Scientist: The target is a Roadblock/LAMTOR2 domain-containing protein from an Aquificaceae bacterium.

Target sequence: MKNYIVSTIDGLPIENTFNIQKENEVAALTAALSGLSKGLREDLDLGEIGTIIISGDKGCYGMRYIDNERILGMMASDVTSENELLADIDNLTFAMQNNEISINSLAKV

Starting antibody Fv: VH: EVQLQESGTELVKPGASVKISCKASGYTFTDSQMHWVKQRPEQGLEWIGYINPLRRRIKYNEKFKVKATLTADQSSSTAYMQLNSLTSEDSAVYFCKRTGNGRETATYWGQGTTLTVSS VL: DIELTQSPSSLSASLGGKVTITCKASQDPMYFTGWYQHKPGKGPRLLIHYSSILLPGIPSRFRGSGSGRDYSFSISNLEGGDIATYYCLQVLYGMTFGGGTKLEIK

A model of the two together, with the target as the first chain:
């Protein structure tokens, strides 16, 4: 029911539940934005949280590091609050941290 | 080689507290979450919660939120679980467990700490 | 809170045979399920995660499958070393284990 994408820190999509044509572009942009936010988070001493929320008129897209190698991106439609998106990101981040598949076993190219 | 070494087995009285340790070696302690799991023969396995040693982010199973307190010490690569107001229901084997970290697929478990609460 | 109802609670089978264990979730875990093997005196061993993906080193006679709320685990070509208790788990809504299935081999 939830739409999400998992990307490497290098912008390679490795899991995608979106039915979208542009998964490579989304993964690359997710990695770029997440890398910039990590730098800002560190410079401002904001702690571990690296979540970015982009809110638009038709929905929200959130991004968070799963670990040092993987980034979760999630989209919510225009009826979902930002708080619900953050809760979903928390749940999926936890699940993916406990799903123990390495980048090498997922990214079979 | 990844190893998780738990503290020694304890026999304690009801109402007391105990602190169980889990010393990690063979990996970068802050790269993975440390989970705690309770095992009783007739109730199987129950997840207590985890701590992320980097920045000490903690999540508890609601059942254990009052009973357990999770902490970690990065300098000694050791995670701790304190159990409070002990009752006979707390008699169990307690495991620490490290998750994978995106580069490794393997799960690592401590040897277990047997806690016996008796009057 | 998500509950996992694991069936059966115990099971007896012959060497070389096949067994199937089921796990029903109270909410859809979106394939974030797995299967542990636990032998007395040893730590649990994760066999399967993401419902169907074997961990490195786990033989293909272990299989996981399922979707929605209904997941299953099978062991084919049973060996004496398969005597253990098996647990399903879900990791989407915290971490929840099934009640376990004790496997005996005759």
């Amino acid at each position: 029911m939830k739409n999400y994408i998992v990307s490497t820190i290098d912008g390679l999509p490795i899991e995608n539940t979106f039915n979208i044509q542009k998964e490579n572009e989304v993964a690359a942009l997710t990695a770029a934005l997440s890398g910039l936010s990590k730098g800002l988070r560190e410079d401002l001493d904001l702690g571990e949280i690296g979540t970015i929320i982009i809110s638009g008129d038709k929905g929200c897209y959130g991004m968070r590091y799963i670990d040092n190698e993987r980034i979760l991106g999630m989209m919510a439609s225009d009826v979902t609050s930002e708080n619900e998106l953050l809760a979903d990101i928390d749940n999926l981040t936890f699940a993916m941290q406990n799903n123990e598949i390495s980048i090498n076993s997922l990214a079979k190219v | 080689e990844v190893q998780l070494q738990e503290s020694g087995t304890e026999l304690v009285k009801p109402g007391a507290s105990v602190k169980i340790s889990c010393k990690a070696s063979g990996y970068t302690f802050t790269d993975s979450q440390m989970h705690w799991v309770k095992q009783r023969p007739e109730q199987g396995l129950e997840w207590i919660g985890y701590i992320n040693p980097l920045r000490r982010r903690i999540k508890y199973n609601e059942k254990f939120k009052v009973k357990a307190t999770l902490t970690a010490d990065q300098s000694s690569s050791t995670a701790y679980m304190q159990l409070n107001s002990l009752t006979s229901e707390d008699s169990a084997v307690y495991f620490c467990k490290r998750t994978g970290n995106g580069r490794e697929t393997a799960t690592y478990w401590g040897q277990g700490t047997t806690l016996t609460v008796s009057s | 809170d998500i509950e996992l109802t694991q069936s059966p609670s115990s099971l007896s089978a012959s060497l070389g045979g096949k067994v199937t264990i089921t796990c029903k979730a109270s909410q859809d875990p979106m394939y974030f399920t797995g299967w542990y093997q636990h032998k007395p005196g040893k730590g649990p061993r994760l066999l399967i995660h993401y419902s169907s993906i074997l961990l490195p080193g786990i033989p293909s006679r272990f299989r996981g499958s399922g979707s929605g709320r209904d997941y299953s685990f099978s062991i084919s070509n049973l060996e004496g070393g398969d005597i253990a208790t098996y647990y399903c788990l879900q990791v989407l809504y915290g971490m929840t284990f099934g009640g376990g299935t004790k496997l005996e081999i005759k």

Colleague: The structures and binding effects here are model predictions, and experiments might show something different.

Scientist: Numbering each chain sequentially, with H: for heavy and L: for light, what do H:R103L and H:T107S in CDR-H3 do?

Colleague: That design is predicted to bind worse than the start. Neither has a reliable position on the target, so contacts cannot explain why.

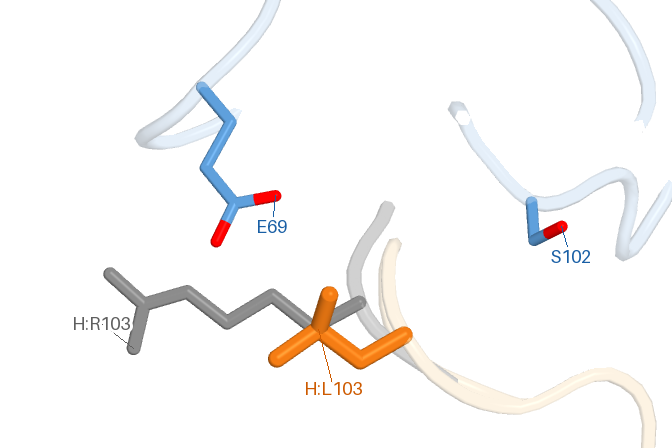
H:R103L near target E69 and S102, with the old side chain gray, the new one orange and target residues blue. Here and below, any dashes link polar atoms that lie close in one sampled model; the text goes by what most predictions agree on, which may be fewer bonds.

Scientist: What about H:D31K, H:H35T, H:R55T and L:L92D, spread over four loops?

Colleague: Together they are a predicted loss. The binding mode stays uncertain, so no mutation can be singled out.

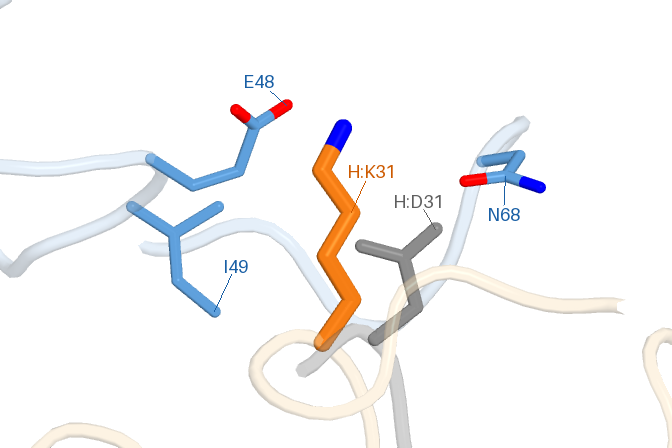
H:D31K with target E48, I49 and N68, the old binder overlaid on the new pose.

Scientist: Suppose H:R103L and H:T107S come with L:L55Q in CDR-L2.

Colleague: This is also expected to be a weaker binder than the start, still without a dependable placement.

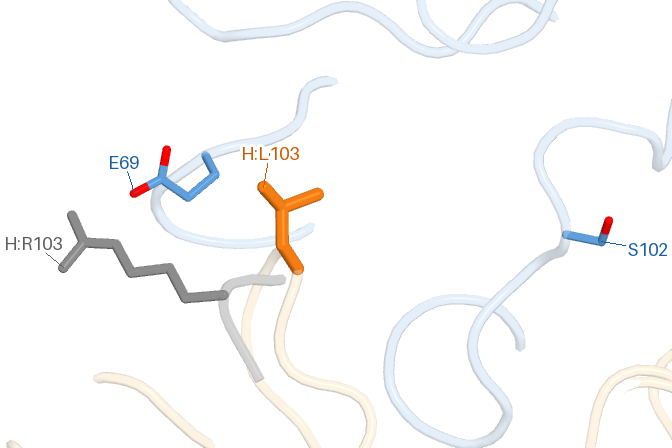
H:R103L beside target E69 and S102.

Scientist: And H:N101L with H:T105R, both in CDR-H3?

Colleague: The pair is predicted to be damaging. There is no trustworthy interface to interpret.

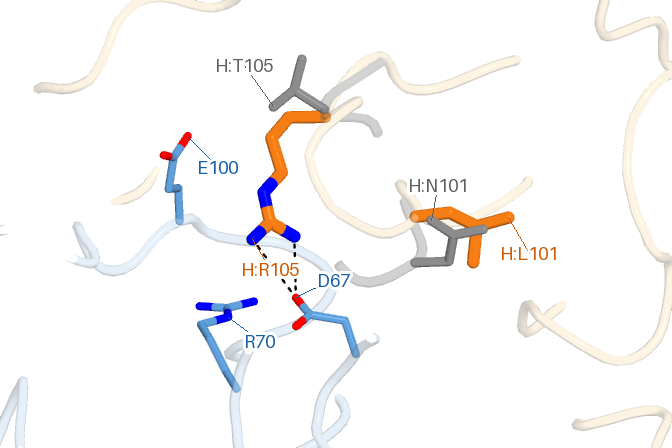
H:T105R and H:N101L with target D67, R70 and E100, the old binder overlaid on the new pose.

Scientist: How does H:R103L fare with L:F32Y and L:G94R?

Colleague: It is predicted to bind worse, with the docking still unresolved. The start remains the best design so far.

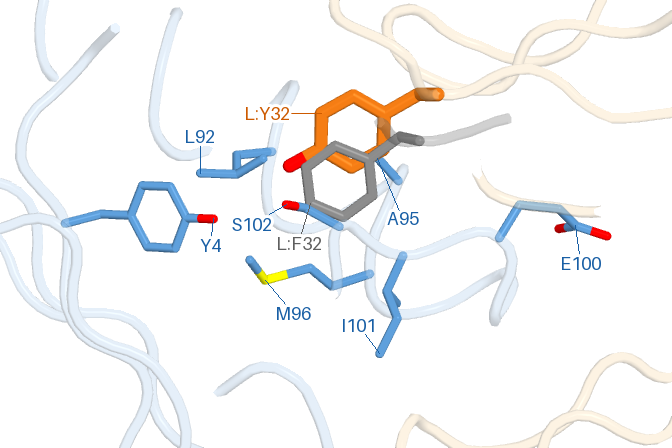
L:F32Y with target residues including L92, A95 and M96.

Scientist: What happens with H:T105R, H:A106R and L:F32W?

Colleague: That is a predicted gain, and all three carry forward. A defined interface appears, with L:W32 in CDR-L1 lying against target L92, A95, M96 and N99, where its broad ring plausibly covers a largely nonpolar stretch of helix. H:R105 rests against target E100, S102 and, despite their shared charge, R70. H:R106 only grazes target E100. H:T105R was also in a losing design, so context may matter.

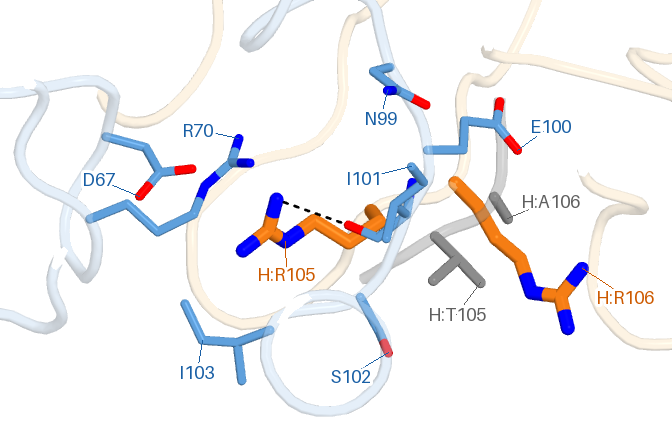
H:T105R and H:A106R near target R70, E100 and S102.

Scientist: On that background, what about H:R103L, L:M30E, L:L55Q and L:V91I?

Colleague: The set is predicted to be advantageous and becomes the best design so far. L:M30 lay against target M1, whereas L:E30 forms a salt bridge with target K2. Position H:103 goes from brushing target E69 to a backbone hydrogen bond with it. L:Q55 stays against target E100, and L:I91 against target A95 and N98. Elsewhere, H:H35 gains a hydrogen bond to target N98. The credit cannot be divided among the mutations.

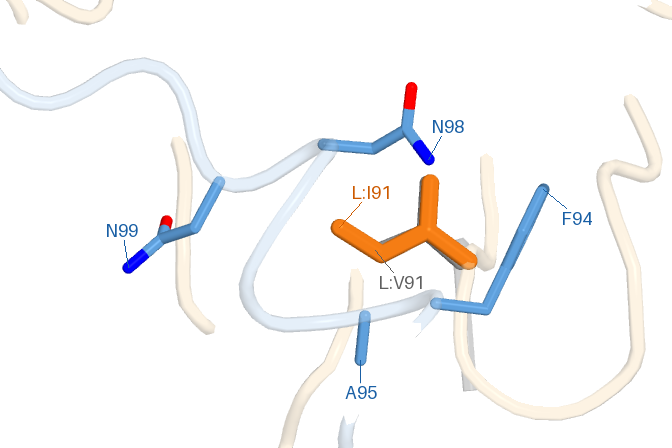
L:V91I beside target F94, A95, N98 and N99.

Scientist: What do H:G100F, H:N101Q and H:R105Y do to CDR-H3?

Colleague: The design is predicted to bind far worse, and its placement becomes unreliable. H:R105 hydrogen-bonded to the backbone of target N99 and I101, which tyrosine may be unable to reproduce. H:G100 had no steady contact and H:N101 only skimmed target D67, but replacing a glycine with a bulky ring could distort the loop.

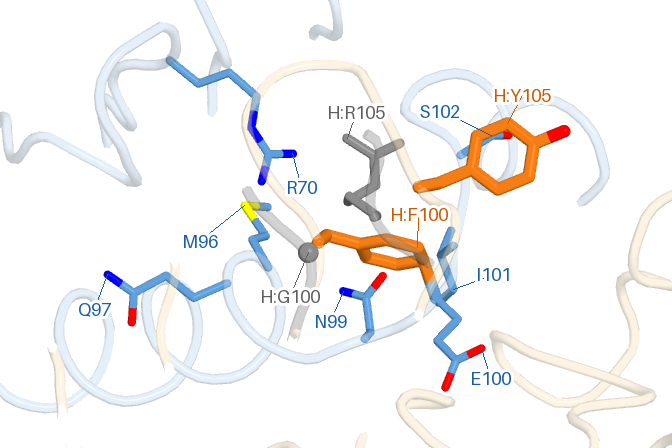
H:R105Y and H:G100F with target R70, N99, E100 and I101.

Scientist: And H:N52Y with H:R57K in CDR-H2?

Colleague: This is expected to be a stronger binder, so both are kept. H:Y52 just reaches target D67, where asparagine had no steady contact. H:K57 gives up arginine's contact with target I49 and sits near the like-charged target R64. Those changes hardly explain the result, though a new hydrogen bond from H:Q33 to target N98 may contribute.

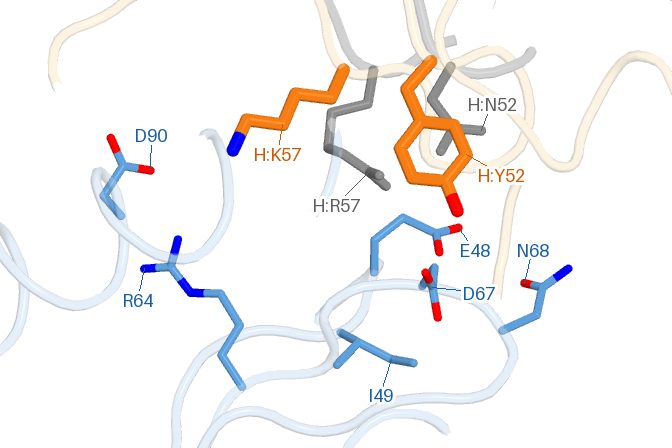
H:R57K and H:N52Y near target I49, R64 and D67.

Scientist: What about H:R106G, L:Y50D and L:I91A?

Colleague: They bring a large predicted loss, and the binding mode is no longer clear. L:I91 in CDR-L3 fitted against target A95, N98 and N99, a space alanine probably underfills. H:R106 had no steady contact and L:Y50 only brushed target N99, although either mutation could act indirectly.

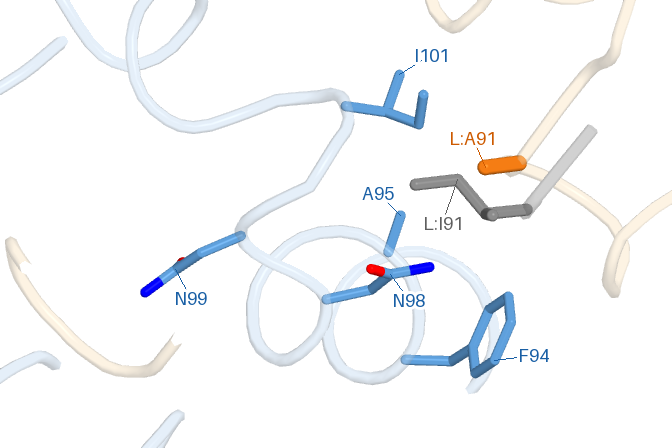
L:I91A with target A95, N98 and N99.

Scientist: How about H:L54F, L:L92I and L:Y93D?

Colleague: That design is expected to be a much weaker binder, with no dependable placement. L:L92 sat against target N91 and L92, and L:Y93 against target N91. Different branching and a charge in place of a ring may spoil this fit along the helix. H:L54 only grazed target E48 and N68, but its mutation cannot be cleared either.

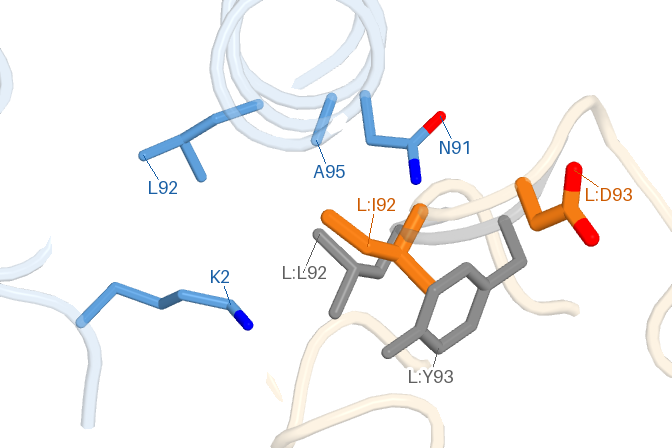
L:L92I and L:Y93D near target N91, L92 and A95.

Scientist: And H:M34D, H:T107S and L:I53E?

Colleague: The design is predicted to bind better, and all three are retained. H:S107 preserves threonine's hydrogen bond to target E100, while the other two positions have no steady contact before or after. Elsewhere, H:Y52 settles against target Q97 and L:H49 hydrogen-bonds to target N99, while L:M95 loses contact with target F94 and N98. The benefit may be indirect.

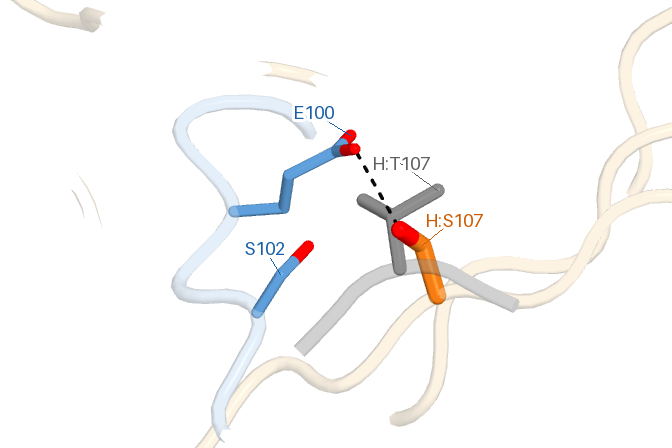
H:T107S beside target E100 and S102.

Scientist: What do H:Q33A, L:E30D and L:Y50V do?

Colleague: They are predicted to be damaging. The shorter L:D30 loses the salt bridge to target K2, suggesting that reach matters as well as charge. H:A33 drops glutamine's light contacts with target Q97 and N98, and L:V50 still skims target N99 but no longer Y4. H:D31 also ends up near the like-charged target D67.

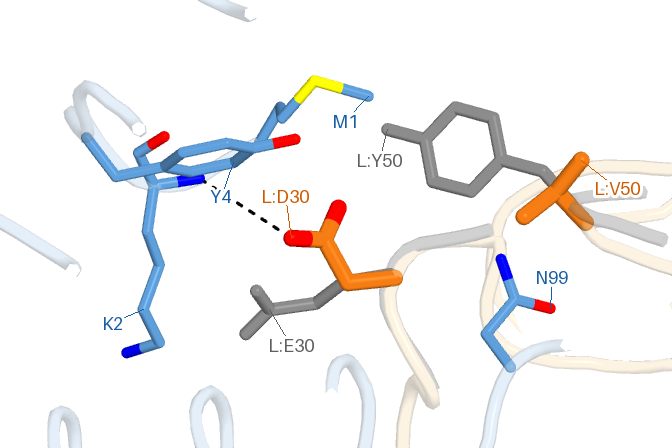
L:E30D and L:Y50V with target M1, K2, Y4 and N99.

Scientist: Suppose the mutations are H:S107Y, L:Y31W and L:Y93R.

Colleague: Expect a weaker binder. H:Y107 still touches target E100 but loses the hydrogen bond that both serine and threonine made, although H:T99 picks one up. L:W31 keeps the contact with target M1. L:R93 only grazes target N91, where tyrosine lay snugly, and the neighboring L:L92 loses contact with target L92.

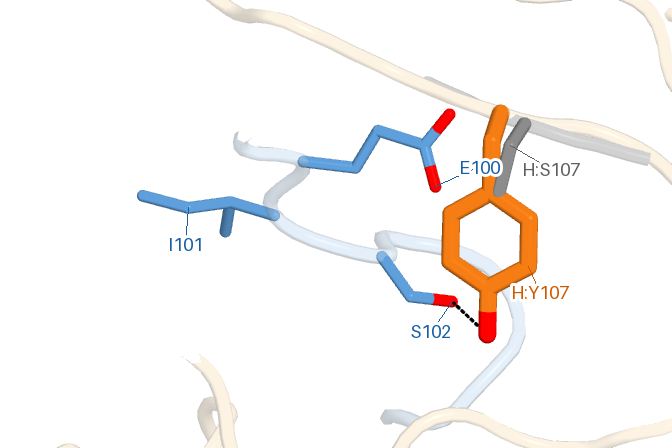
H:S107Y near target E100, I101 and S102.

Scientist: What about the reversions H:L103R and L:E30M, together with L:Q55R?

Colleague: That combination is a predicted loss. H:R103 loses the backbone hydrogen bond to target E69 and the contact with target R70, and L:M30 trades the target K2 salt bridge for contact with M1. L:R55 gains a salt bridge to target E100 but gives up glutamine's hydrogen bonds to the backbone of target E100 and S102. The new charge pair apparently does not offset the losses.

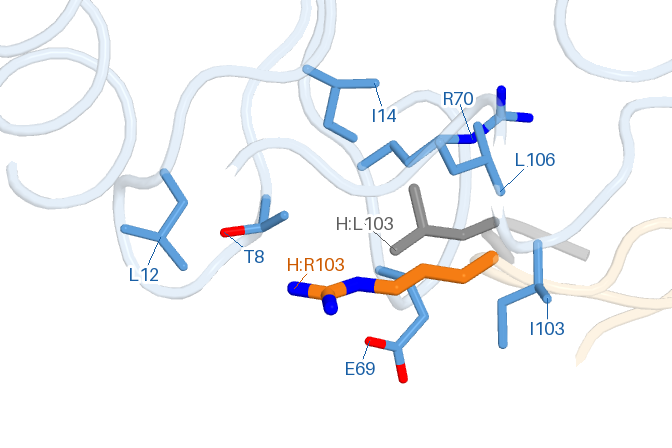
H:L103R with target residues including E69, R70 and L106.

Scientist: And H:Y27H, H:D31E and H:Y52F?

Colleague: They are predicted to be tolerated, with about the same outcome, and are not carried forward. H:F52 lies against target Q97 as tyrosine did, suggesting that the hydroxyl is dispensable. H:E31 touches target N68 without aspartate's hydrogen bond, and position H:27 has no steady contact either way.

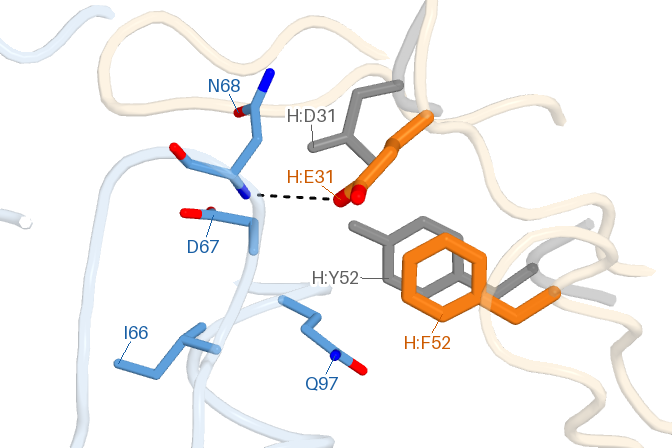
H:Y52F and H:D31E near target D67, N68 and Q97.

Scientist: How do H:Y50W and H:L103E fare?

Colleague: Predicted binding is essentially unchanged, so the best design so far stands. H:W50 meets target F94 just as tyrosine did. H:E103 only brushes target E69, losing the backbone hydrogen bond and the contact with target R70. H:Q33 gains a hydrogen bond to the backbone of target Q97, while L:H49 loses one to that of E100. These changes may cancel out.

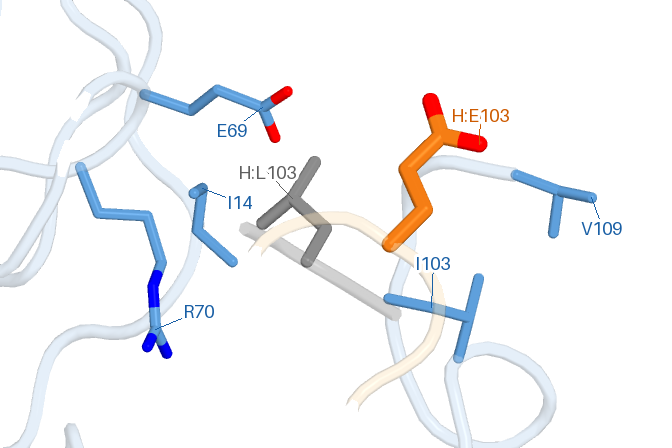
H:L103E with target residues including E69, R70 and I103.

Scientist: What about H:L54S with H:N101L?

Colleague: The pair is predicted to bind better, and both are kept. H:L101 fits against target D67 and Q97, whereas asparagine only skimmed D67. H:S54 still brushes target E48 but no longer N68. Leucine's fuller contact is a plausible cause, though it is not isolated, and the same mutation was in a losing design before the interface took shape.

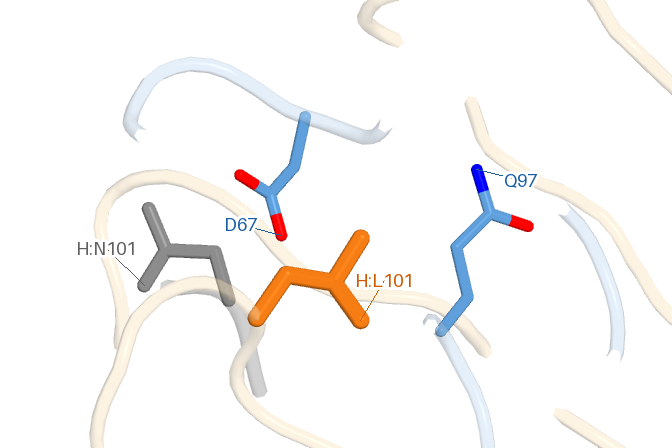
H:N101L beside target D67 and Q97.

Scientist: Which design is best overall?

Colleague: That one. It is predicted to bind far better than the start, with a confidently modelled interface.

Its sequence is: VH: EVQLQESGTELVKPGASVKISCKASGYTFTDSQDHWVKQRPEQGLEWIGYIYPSRRKIKYNEKFKVKATLTADQSSSTAYMQLNSLTSEDSAVYFCKRTGLGLERRSYWGQGTTLTVSS VL: DIELTQSPSSLSASLGGKVTITCKASQDPEYWTGWYQHKPGKGPRLLIHYSSELQPGIPSRFRGSGSGRDYSFSISNLEGGDIATYYCLQILYGMTFGGGTKLEIK

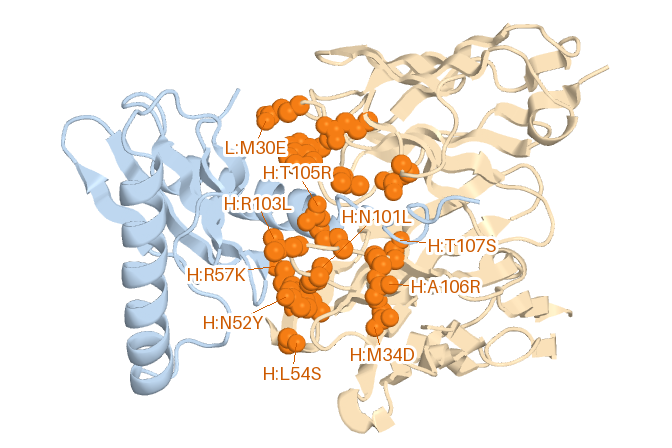
The whole final complex, with the target pale blue, the binder pale orange and side chains that differ from the start as orange spheres.

Scientist: So what does this target want from a binder?

Colleague: The predictions favor aromatic and nonpolar cover on the target helix from N91 to N98. L:W32, L:I91, L:L92 and L:Y93 line it, while H:W47, H:Y50 and L:M95 meet target F94. H:Y52 and H:L101 rest against target Q97, and H:Q33 and H:H35 supply hydrogen bonds to target N98.

For the following target loop, N99 to S102, they favor polar partners: a small hydroxyl at H:107 and a salt bridge from H:K97 for target E100, with H:R105, L:H49 and L:Q55 bonding to the loop's backbone. H:D31, H:R55 and the CDR-H3 backbone hydrogen-bond to target D67 through E69, and H:R56 pairs with target E48. Glutamate at L:30 also features in the favored designs, though its salt bridge to target K2 is not among the final contacts.

The predictions argue against combinations that shrink L:I91, put a charge at L:93, shorten or remove the acid at L:30, or place bulky rings at H:100, H:105 or H:107. Since every design changes several residues, these preferences remain inferences.